Researcher: The target is an HTH cro/C1-type domain-containing protein: MGTKSARKIFSENLQRLMRNKNVDQKELAEAIGVTQPTISNWIKEVKYPRIKRIQTLADYFNVPKSELTEENFVVSKNQIAAHITPDVTEDEMREIINFIEYIKSKRNSDK

The starting nanobody, numbered sequentially along its chain, is: QVQLQESGGGLVQPGGSLRLSCAASGTIIRYNNMGWYRQAPGKERELVASILRGNNLIYAESVEGRFTISRDNVKNTLYLQMNSLKPEDTAMYYCRDYDSHSWGQGTQVTVSS

Structure prediction before any mutation:
């Protein structure tokens, strides 16, 4: 049960982003200057794109590279951390933590 | 709603230059992925160049080093500077807005002696 492979994570994220933007493999391949089989190989987990291709995809979808390469949970933690700047007060931090706990407790109540 | 109007095509001798323009309305191209495509008679439409958010530039191998895609965000206009033109560059050239899935009507480029 451990961690998904990097290829599987990338494939799932890529397919989600394609659905959200309503773009198929042919159109995406044309836009970013690759062949349709190249896209298919990424989706089928046959290959993993080089970093330049990951950056091109991130630009196309208007997302950080991590939204392609990492699981959503890890991206969400990084996004939360980026918003907690040094000017956040101790009282504000407590309120943030309380809200996190509220969300977590609501999960149990809703099942 | 999104309208794209190409201009700047014409007849030019081999080795010459043209600059194509694509005036956009109903969208703000600064925020969009944009591209130029071309279609020669009897052939499928093919990518010439893309400009993606973050100014990531992609060129077809056949035009690399000769063509330059750019945009003017003030004029809301996409450009294609075409240098060292060859007869095989003869085609109808189309502006593409990837985000709205819109095409322009095209502008003809003819390279012949």
């Amino acid at each position: 049960m451990g961690t998904k492979s990097a290829r599987k994570i990338f494939s799932e994220n890529l397919q989600r982003l394609m659905r959200n933007k309503n773009v198929d493999q042919k159109e995406l391949a044309e836009a970013i200057g690759v062949t349709q089989p190249t896209i298919s190989n990424w989706i089928k987990e046959v290959k993993y794109p080089r970093i330049k291709r990951i950056q091109t995809l991130a630009d196309y979808f208007n997302v950080p590279k991590s939204e392609l390469t990492e699981e959503n949970f890890v991206v969400s933690k990084n996004q939360i951390a980026a918003h907690i700047t040094p000017d956040v007060t101790e009282d504000e931090m407590r309120e943030i933590i309380n809200f996190i706990e509220y969300i977590k407790s609501k999960r149990n109540s809703d099942k | 709603q999104v309208q794209l109007q190409e201009s700047g095509g014409g007849l030019v001798q081999p080795g010459g230059s043209l600059r194509l323009s694509c005036a956009a309305s109903g969208t703000i191209i600064r925020y969009n992925n944009m591209g130029w495509y071309r279609q020669a008679p009897g052939k499928e439409r093919e990518l010439v160049a893309s400009i993606l958010r973050g100014n990531n530039l992609i060129y077809a191998e056949s035009v690399e080093g000769r063509f330059t895609i750019s945009r003017d965000n003030v004029k809301n206009t996409l450009y294609l500077q075409m240098n060292s033109l060859k007869p095989e560059d003869t085609a109808m050239y189309y502006c593409r807005d990837y985000d709205s899935h819109s095409w322009g009507q095209g502008t003809q480029v003819t390279v012949s002696s």

Modeller: All structures and binding effects here are computed predictions, with no laboratory measurement behind them.

Researcher: Does the binder mutation Ile58→Trp loosen its hold on the target?

Modeller: Yes, the predicted hold is weaker. Framed by CDR2, Ile58 rests against the target's Ile32, a natural hydrophobic pairing. The tryptophan variant has no reliable pose, so crowding by the larger ring is only a guess.

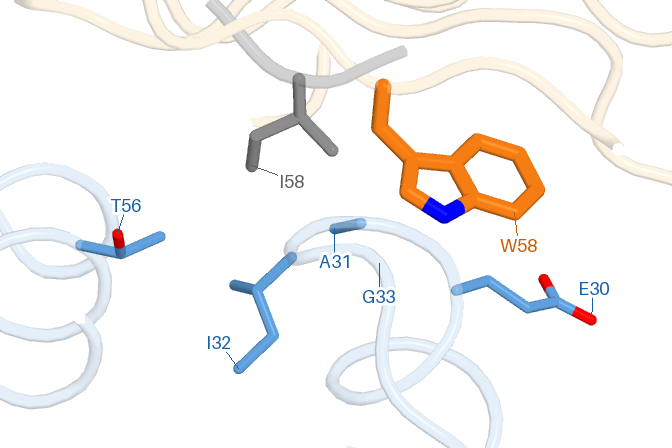
Ile58→Trp near target Ala31, Ile32 and Gly33, with the old side chain gray, the new one orange and target residues blue. Dashes in these pictures mark polar contacts in a single prediction; a bond that most other predictions lack is treated as absent in the text.

Researcher: If the parent sequence acquires Asn33→Asp and Tyr98→Leu, which way does binding move?

Modeller: Downward, by prediction. In CDR1, Asn33 touches target Tyr60 and hydrogen-bonds to its backbone, while Tyr98 in CDR3 lies against target Ala31 and Tyr60. The variant adds a charge and removes an aromatic ring, but its placement is uncertain and neither mutation can be singled out.

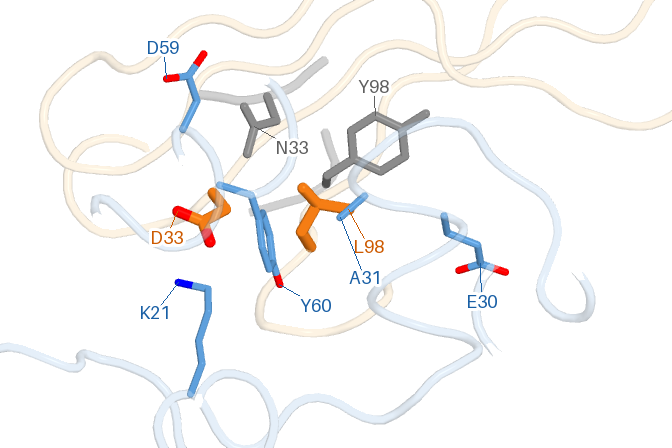
Asn33→Asp and Tyr98→Leu with target Lys21, Ala31, Asp59 and Tyr60.

Researcher: Do Arg53→Val and Asp99→Trp leave the target bound more firmly?

Modeller: No, less firmly in the model. Arg53 in CDR2 hydrogen-bonds to the backbone of target Tyr60, though it sits near the similarly charged target Lys21. Asp99 in CDR3 forms a salt bridge with that lysine. Neither hydrophobic replacement can reproduce those bonds, and no dependable pose emerges.

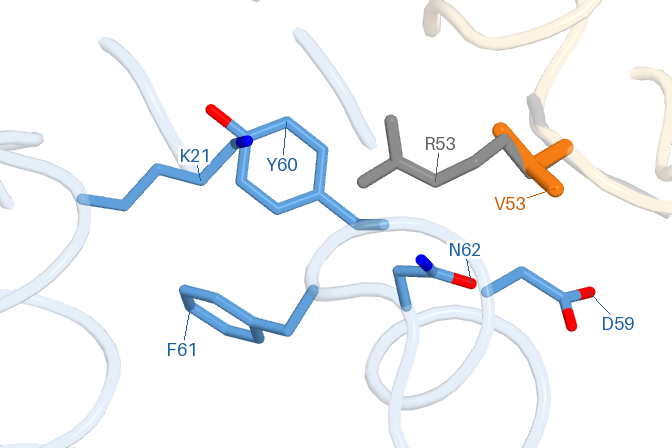
Arg53→Val overlaid on the parent's pose, near target Lys21, Tyr60 and Asn62.

Researcher: How does a variant with Ser50→Thr and Arg96→Val compare with the parent?

Modeller: It is predicted to underperform. Ser50 in CDR2 hydrogen-bonds to the backbone of target Ala31, and Arg96 in CDR3 pairs with target Glu27. Threonine keeps a hydroxyl, whereas valine cannot form a salt bridge. The pose is uncertain, and either mutation could be responsible.

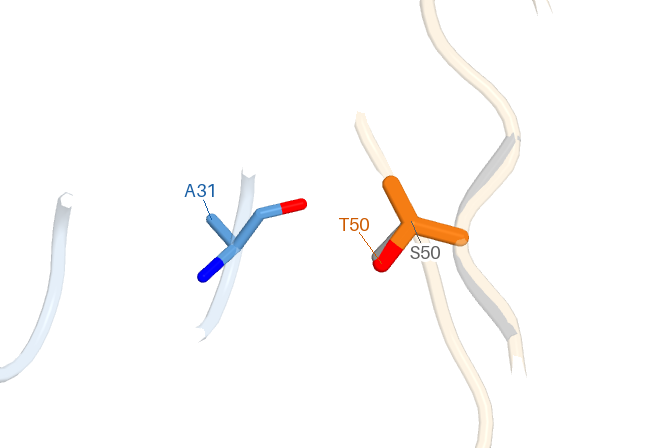
Ser50→Thr overlaid on the parent's pose, beside target Ala31.

Researcher: Does Leu52→Tyr reduce the hold?

Modeller: Yes, the computed hold is reduced. Leu52 in CDR2 offers a compact nonpolar surface to target Tyr60. A longer, rigid ring may fit poorly there, though there is no trustworthy pose to confirm it.

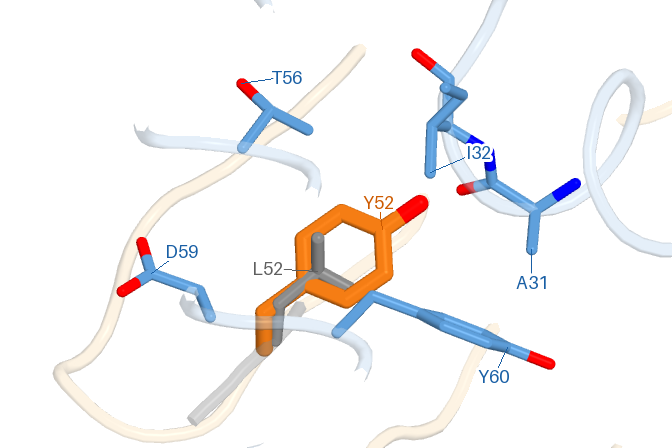
Leu52→Tyr overlaid on the parent's pose, near target Asp59 and Tyr60.

Researcher: Which way does binding move with Asp99→Asn and His101→Gln?

Modeller: Sharply upward, by prediction, and this variant becomes the parent sequence. Asp99 gives up its salt bridge to target Lys21, and His101, also in CDR3, its hydrogen bond to target Glu27. Both new amides only graze Lys21, with Gln101 also brushing target Val23.

The binder shifts, however. Its Arg53 leaves the repulsive neighborhood of Lys21, trades a backbone hydrogen bond at target Tyr60 for one at Ala58, and settles against Asp59. Binder Asn33 stops leaning on Tyr60 but gains a bond to the Asp59 backbone. This rearrangement may explain the gain, which belongs to the two mutations jointly.

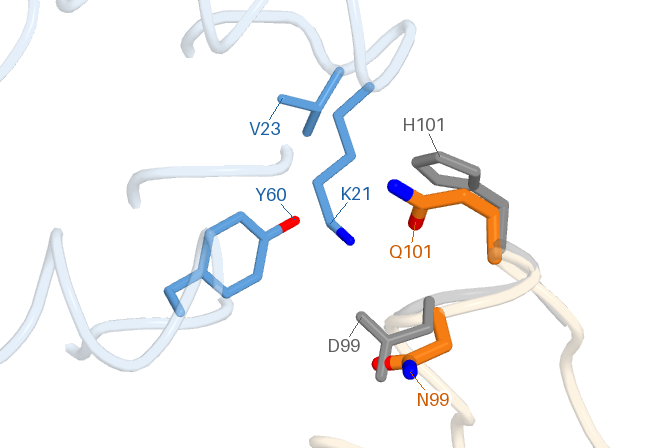
Asp99→Asn and His101→Gln near target Lys21, Val23 and Tyr60, with the old binder overlaid on the new pose.

Researcher: Does Tyr31→Leu leave the target bound more firmly?

Modeller: Yes, more firmly in the prediction, so it is carried forward. Tyr31 in CDR1 only skims target Glu95, and leucine makes no lasting contact with the target. The contacts do not explain this improvement.

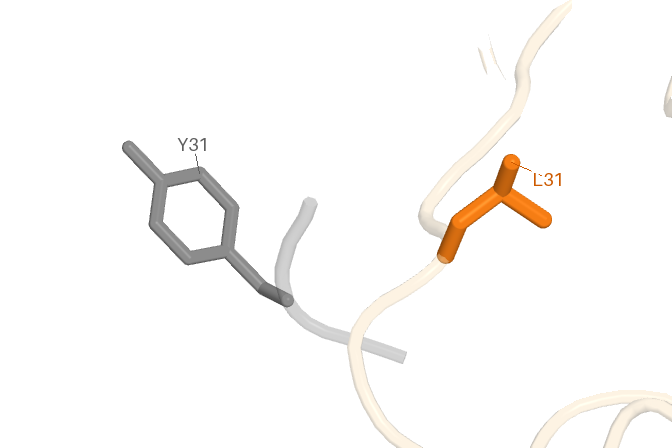
Tyr31→Leu, with the old binder overlaid on the new pose and no target residue close enough to draw.

Researcher: How does Tyr98→Gly compare with this parent?

Modeller: It is expected to do far worse. Glycine removes the ring that covers target Ala31 and Tyr60, leaving just a faint contact with Lys21. Binder Asn33 also loses its bond to the backbone of target Asp59. The ring probably both buries surface and steadies the pose.

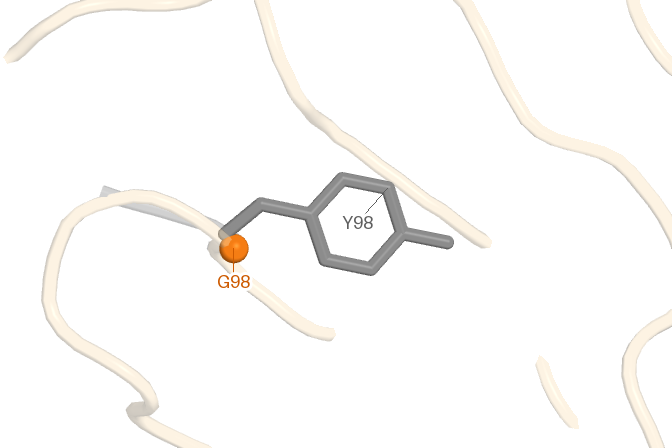
Tyr98→Gly, with the old binder overlaid on the new pose and no target residue close enough to draw.

Researcher: Do Asn56→Arg and Gln101→Asn weaken the hold?

Modeller: Yes, the predicted hold is much weaker. Asn56 in CDR2 hydrogen-bonds to target Thr56 and Asp59. Arginine instead lies along Gln55 and Thr56 and forms a salt bridge with Asp59. In the current parent, Gln101 hydrogen-bonds to target Tyr60 and the Lys21 backbone, but asparagine, one carbon shorter, keeps neither bond. Lost reach may matter, though the two effects cannot be separated.

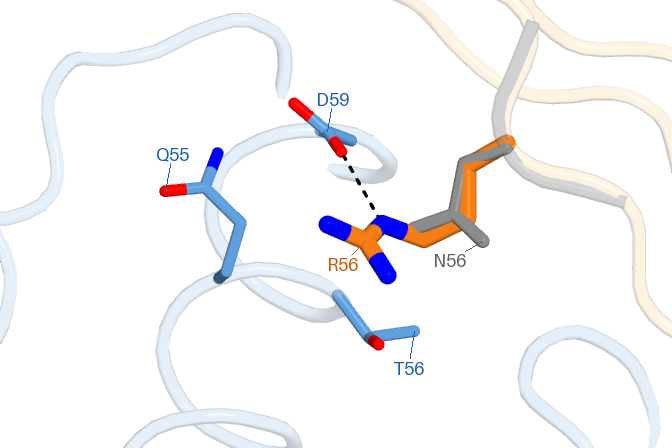
Asn56→Arg beside target Gln55, Thr56 and Asp59.

Researcher: Where does binding go with Asn56→Asp alone?

Modeller: Downward, in the model. Aspartate keeps the hydrogen bond to target Thr56 but loses the one to Asp59, where negative charges now face each other. The neutral amide probably suits this spot because it can donate a hydrogen bond without that repulsion.

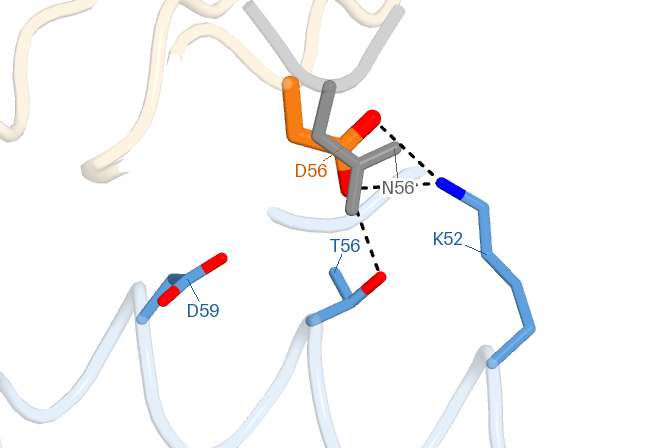
Asn56→Asp with target Lys52, Thr56 and Asp59.

Researcher: Do Asn33→Phe and Ile58→Thr give firmer binding?

Modeller: No, predicted binding is far weaker. Phenylalanine cannot make Asn33's hydrogen bonds to the backbone of target Asp59 and Tyr60, and it needs more room. Threonine offers target Ile32 less nonpolar surface than Ile58 does. Without a credible pose, the cause remains open.

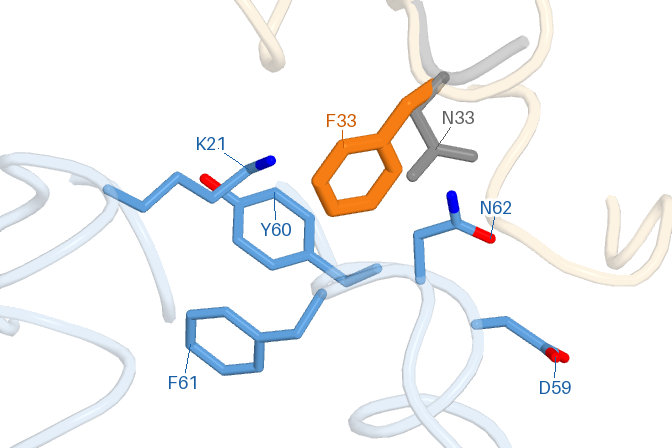
Asn33→Phe overlaid on the parent's pose, near target Asp59, Tyr60 and Asn62.

Researcher: How does Tyr98→Glu fare against the parent?

Modeller: It falls far short in the prediction. Glutamate still touches target Tyr60, and its backbone hydrogen-bonds to Lys21, but the Ala31 contact disappears. So do binder Ser50's bond to Ala31 and binder Arg96's salt bridge with target Glu27. A flexible, charged chain seems a poor substitute for the broad ring.

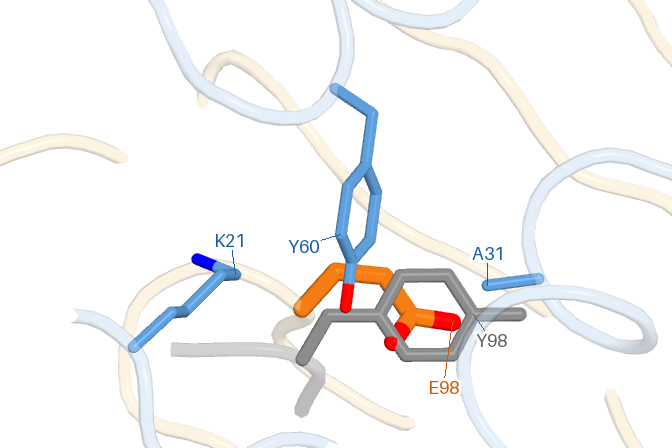
Tyr98→Glu with target Lys21, Ala31 and Tyr60.

Researcher: Do Arg53→Lys and Tyr98→Leu reduce the hold?

Modeller: Yes, the computed hold drops greatly. Arg53 now forms a salt bridge with target Asp59 and hydrogen-bonds to Asn62 and the backbones of Ala58 and Val63. Lysine, lacking the branched guanidinium group, keeps only the Asn62 bond and contact with Asp59. Leu98 touches target Tyr60 and bonds to Lys21 through its backbone, but misses Ala31. Both losses could contribute.

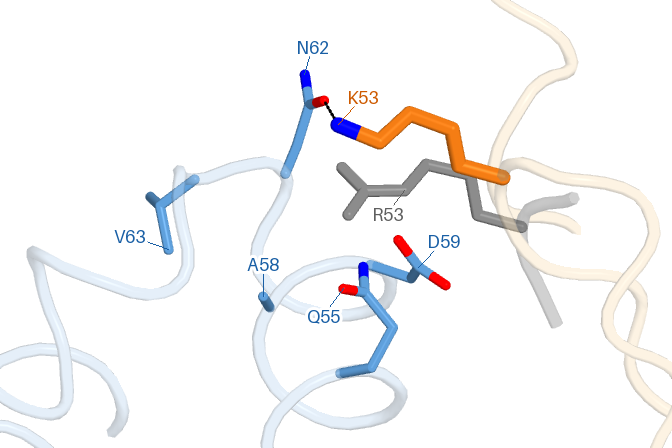
Arg53→Lys with target Ala58, Asp59, Asn62 and Val63.

Researcher: If the parent acquires Ile58→Arg, which way does binding move?

Modeller: Steeply downward, by prediction. Arginine still meets target Ile32 and reaches Gly33. Binder Leu47 gains a backbone hydrogen bond to target Glu30, and binder Gln101 rests against Lys21, but Ser50 loses its bond to the target's Ala31 backbone. Taken with the tryptophan variant, this suggests that the site prefers a modestly sized hydrophobic group.

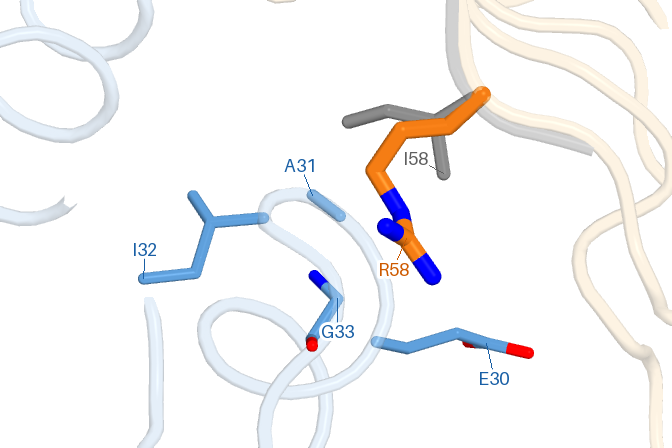
Ile58→Arg near target Glu30, Ile32 and Gly33, with the old binder overlaid on the new pose.

Researcher: Do Ser50→Asn and Tyr98→Asp leave the target more firmly bound?

Modeller: No, much less firmly in the model. Asn50 preserves the backbone bond to target Ala31. Asp98 touches target Tyr60 and gains a salt bridge with Lys21, yet loses Ala31. Binder Tyr37 picks up contact with target Glu30, while the binder's Arg96 and Asn33 lose their links to Glu27 and Asp59, respectively. The result resembles the other Tyr98 replacements, although Asn50 may share the responsibility.

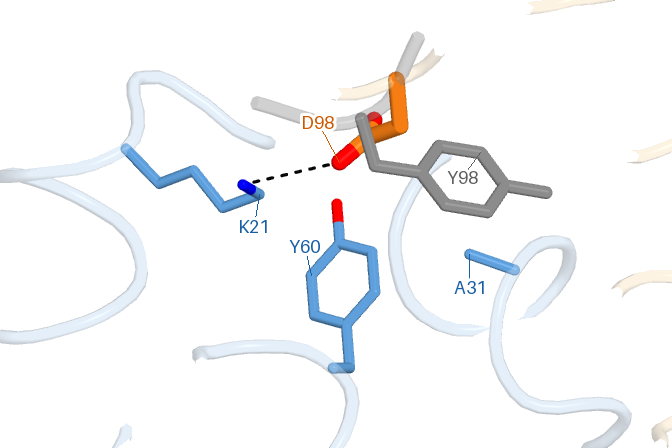
Tyr98→Asp with target Lys21, Ala31 and Tyr60.

Researcher: How does Asn33→Ala compare with the parent?

Modeller: It is predicted to outperform it, and the mutation is kept. Alanine gives up the hydrogen bonds to the backbones of target Asp59 and Tyr60 and only lightly brushes those residues. Contacts alone do not explain the gain. Perhaps a small side chain fits more easily, or those bonds scarcely repay the cost of burying an amide.

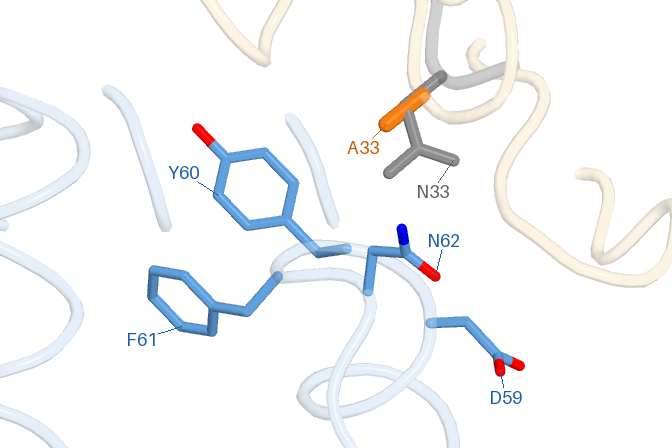
Asn33→Ala beside target Asp59, Tyr60 and Asn62.

Researcher: Which design is best overall?

Modeller: The one combining Tyr31→Leu, Asn33→Ala, Asp99→Asn and His101→Gln. It has a confidently modelled interface and is predicted to bind far better than the starting nanobody.

Its sequence is: QVQLQESGGGLVQPGGSLRLSCAASGTIIRLNAMGWYRQAPGKERELVASILRGNNLIYAESVEGRFTISRDNVKNTLYLQMNSLKPEDTAMYYCRDYNSQSWGQGTQVTVSS

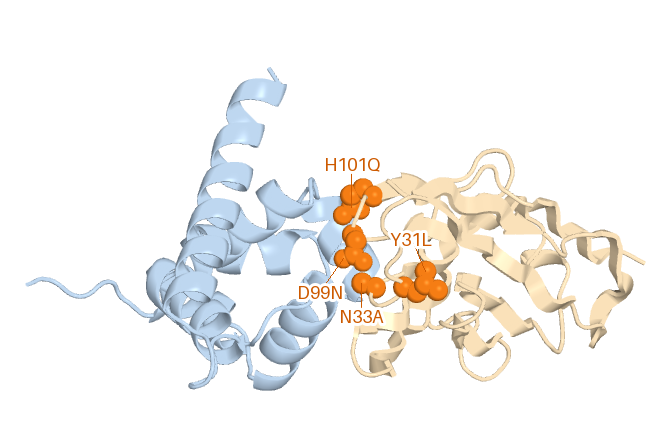
The final complex, with the target pale blue, the binder pale orange and side chains that differ from the start as orange spheres.

Researcher: What does this target want from a binder?

Modeller: The predictions favor nonpolar cover for its helical residues Ala31, Ile32 and Tyr60, supplied by the binder's aromatic Tyr98 and aliphatic Leu52 and Ile58.

Around that patch, they favor well-placed polar groups. Binder Arg53 engages target Asp59 and the neighboring loop, Asn56 bonds to target Thr56 and Asp59, and Ser50 to the Ala31 backbone. Neutral amides at binder positions 99 and 101 both hydrogen-bond to target Lys21 in the final model. Binder Arg96 and framework Glu44 form salt bridges with target Glu27 and Lys26, respectively. Alanine is favored at binder position 33 and leucine at 31, for less clear reasons.

The predictions argue against replacing Tyr98, enlarging binder residues 52 or 58, and placing an acid at binder position 56. They also caution against counting on an added salt bridge, since variants that gain one can lose more elsewhere.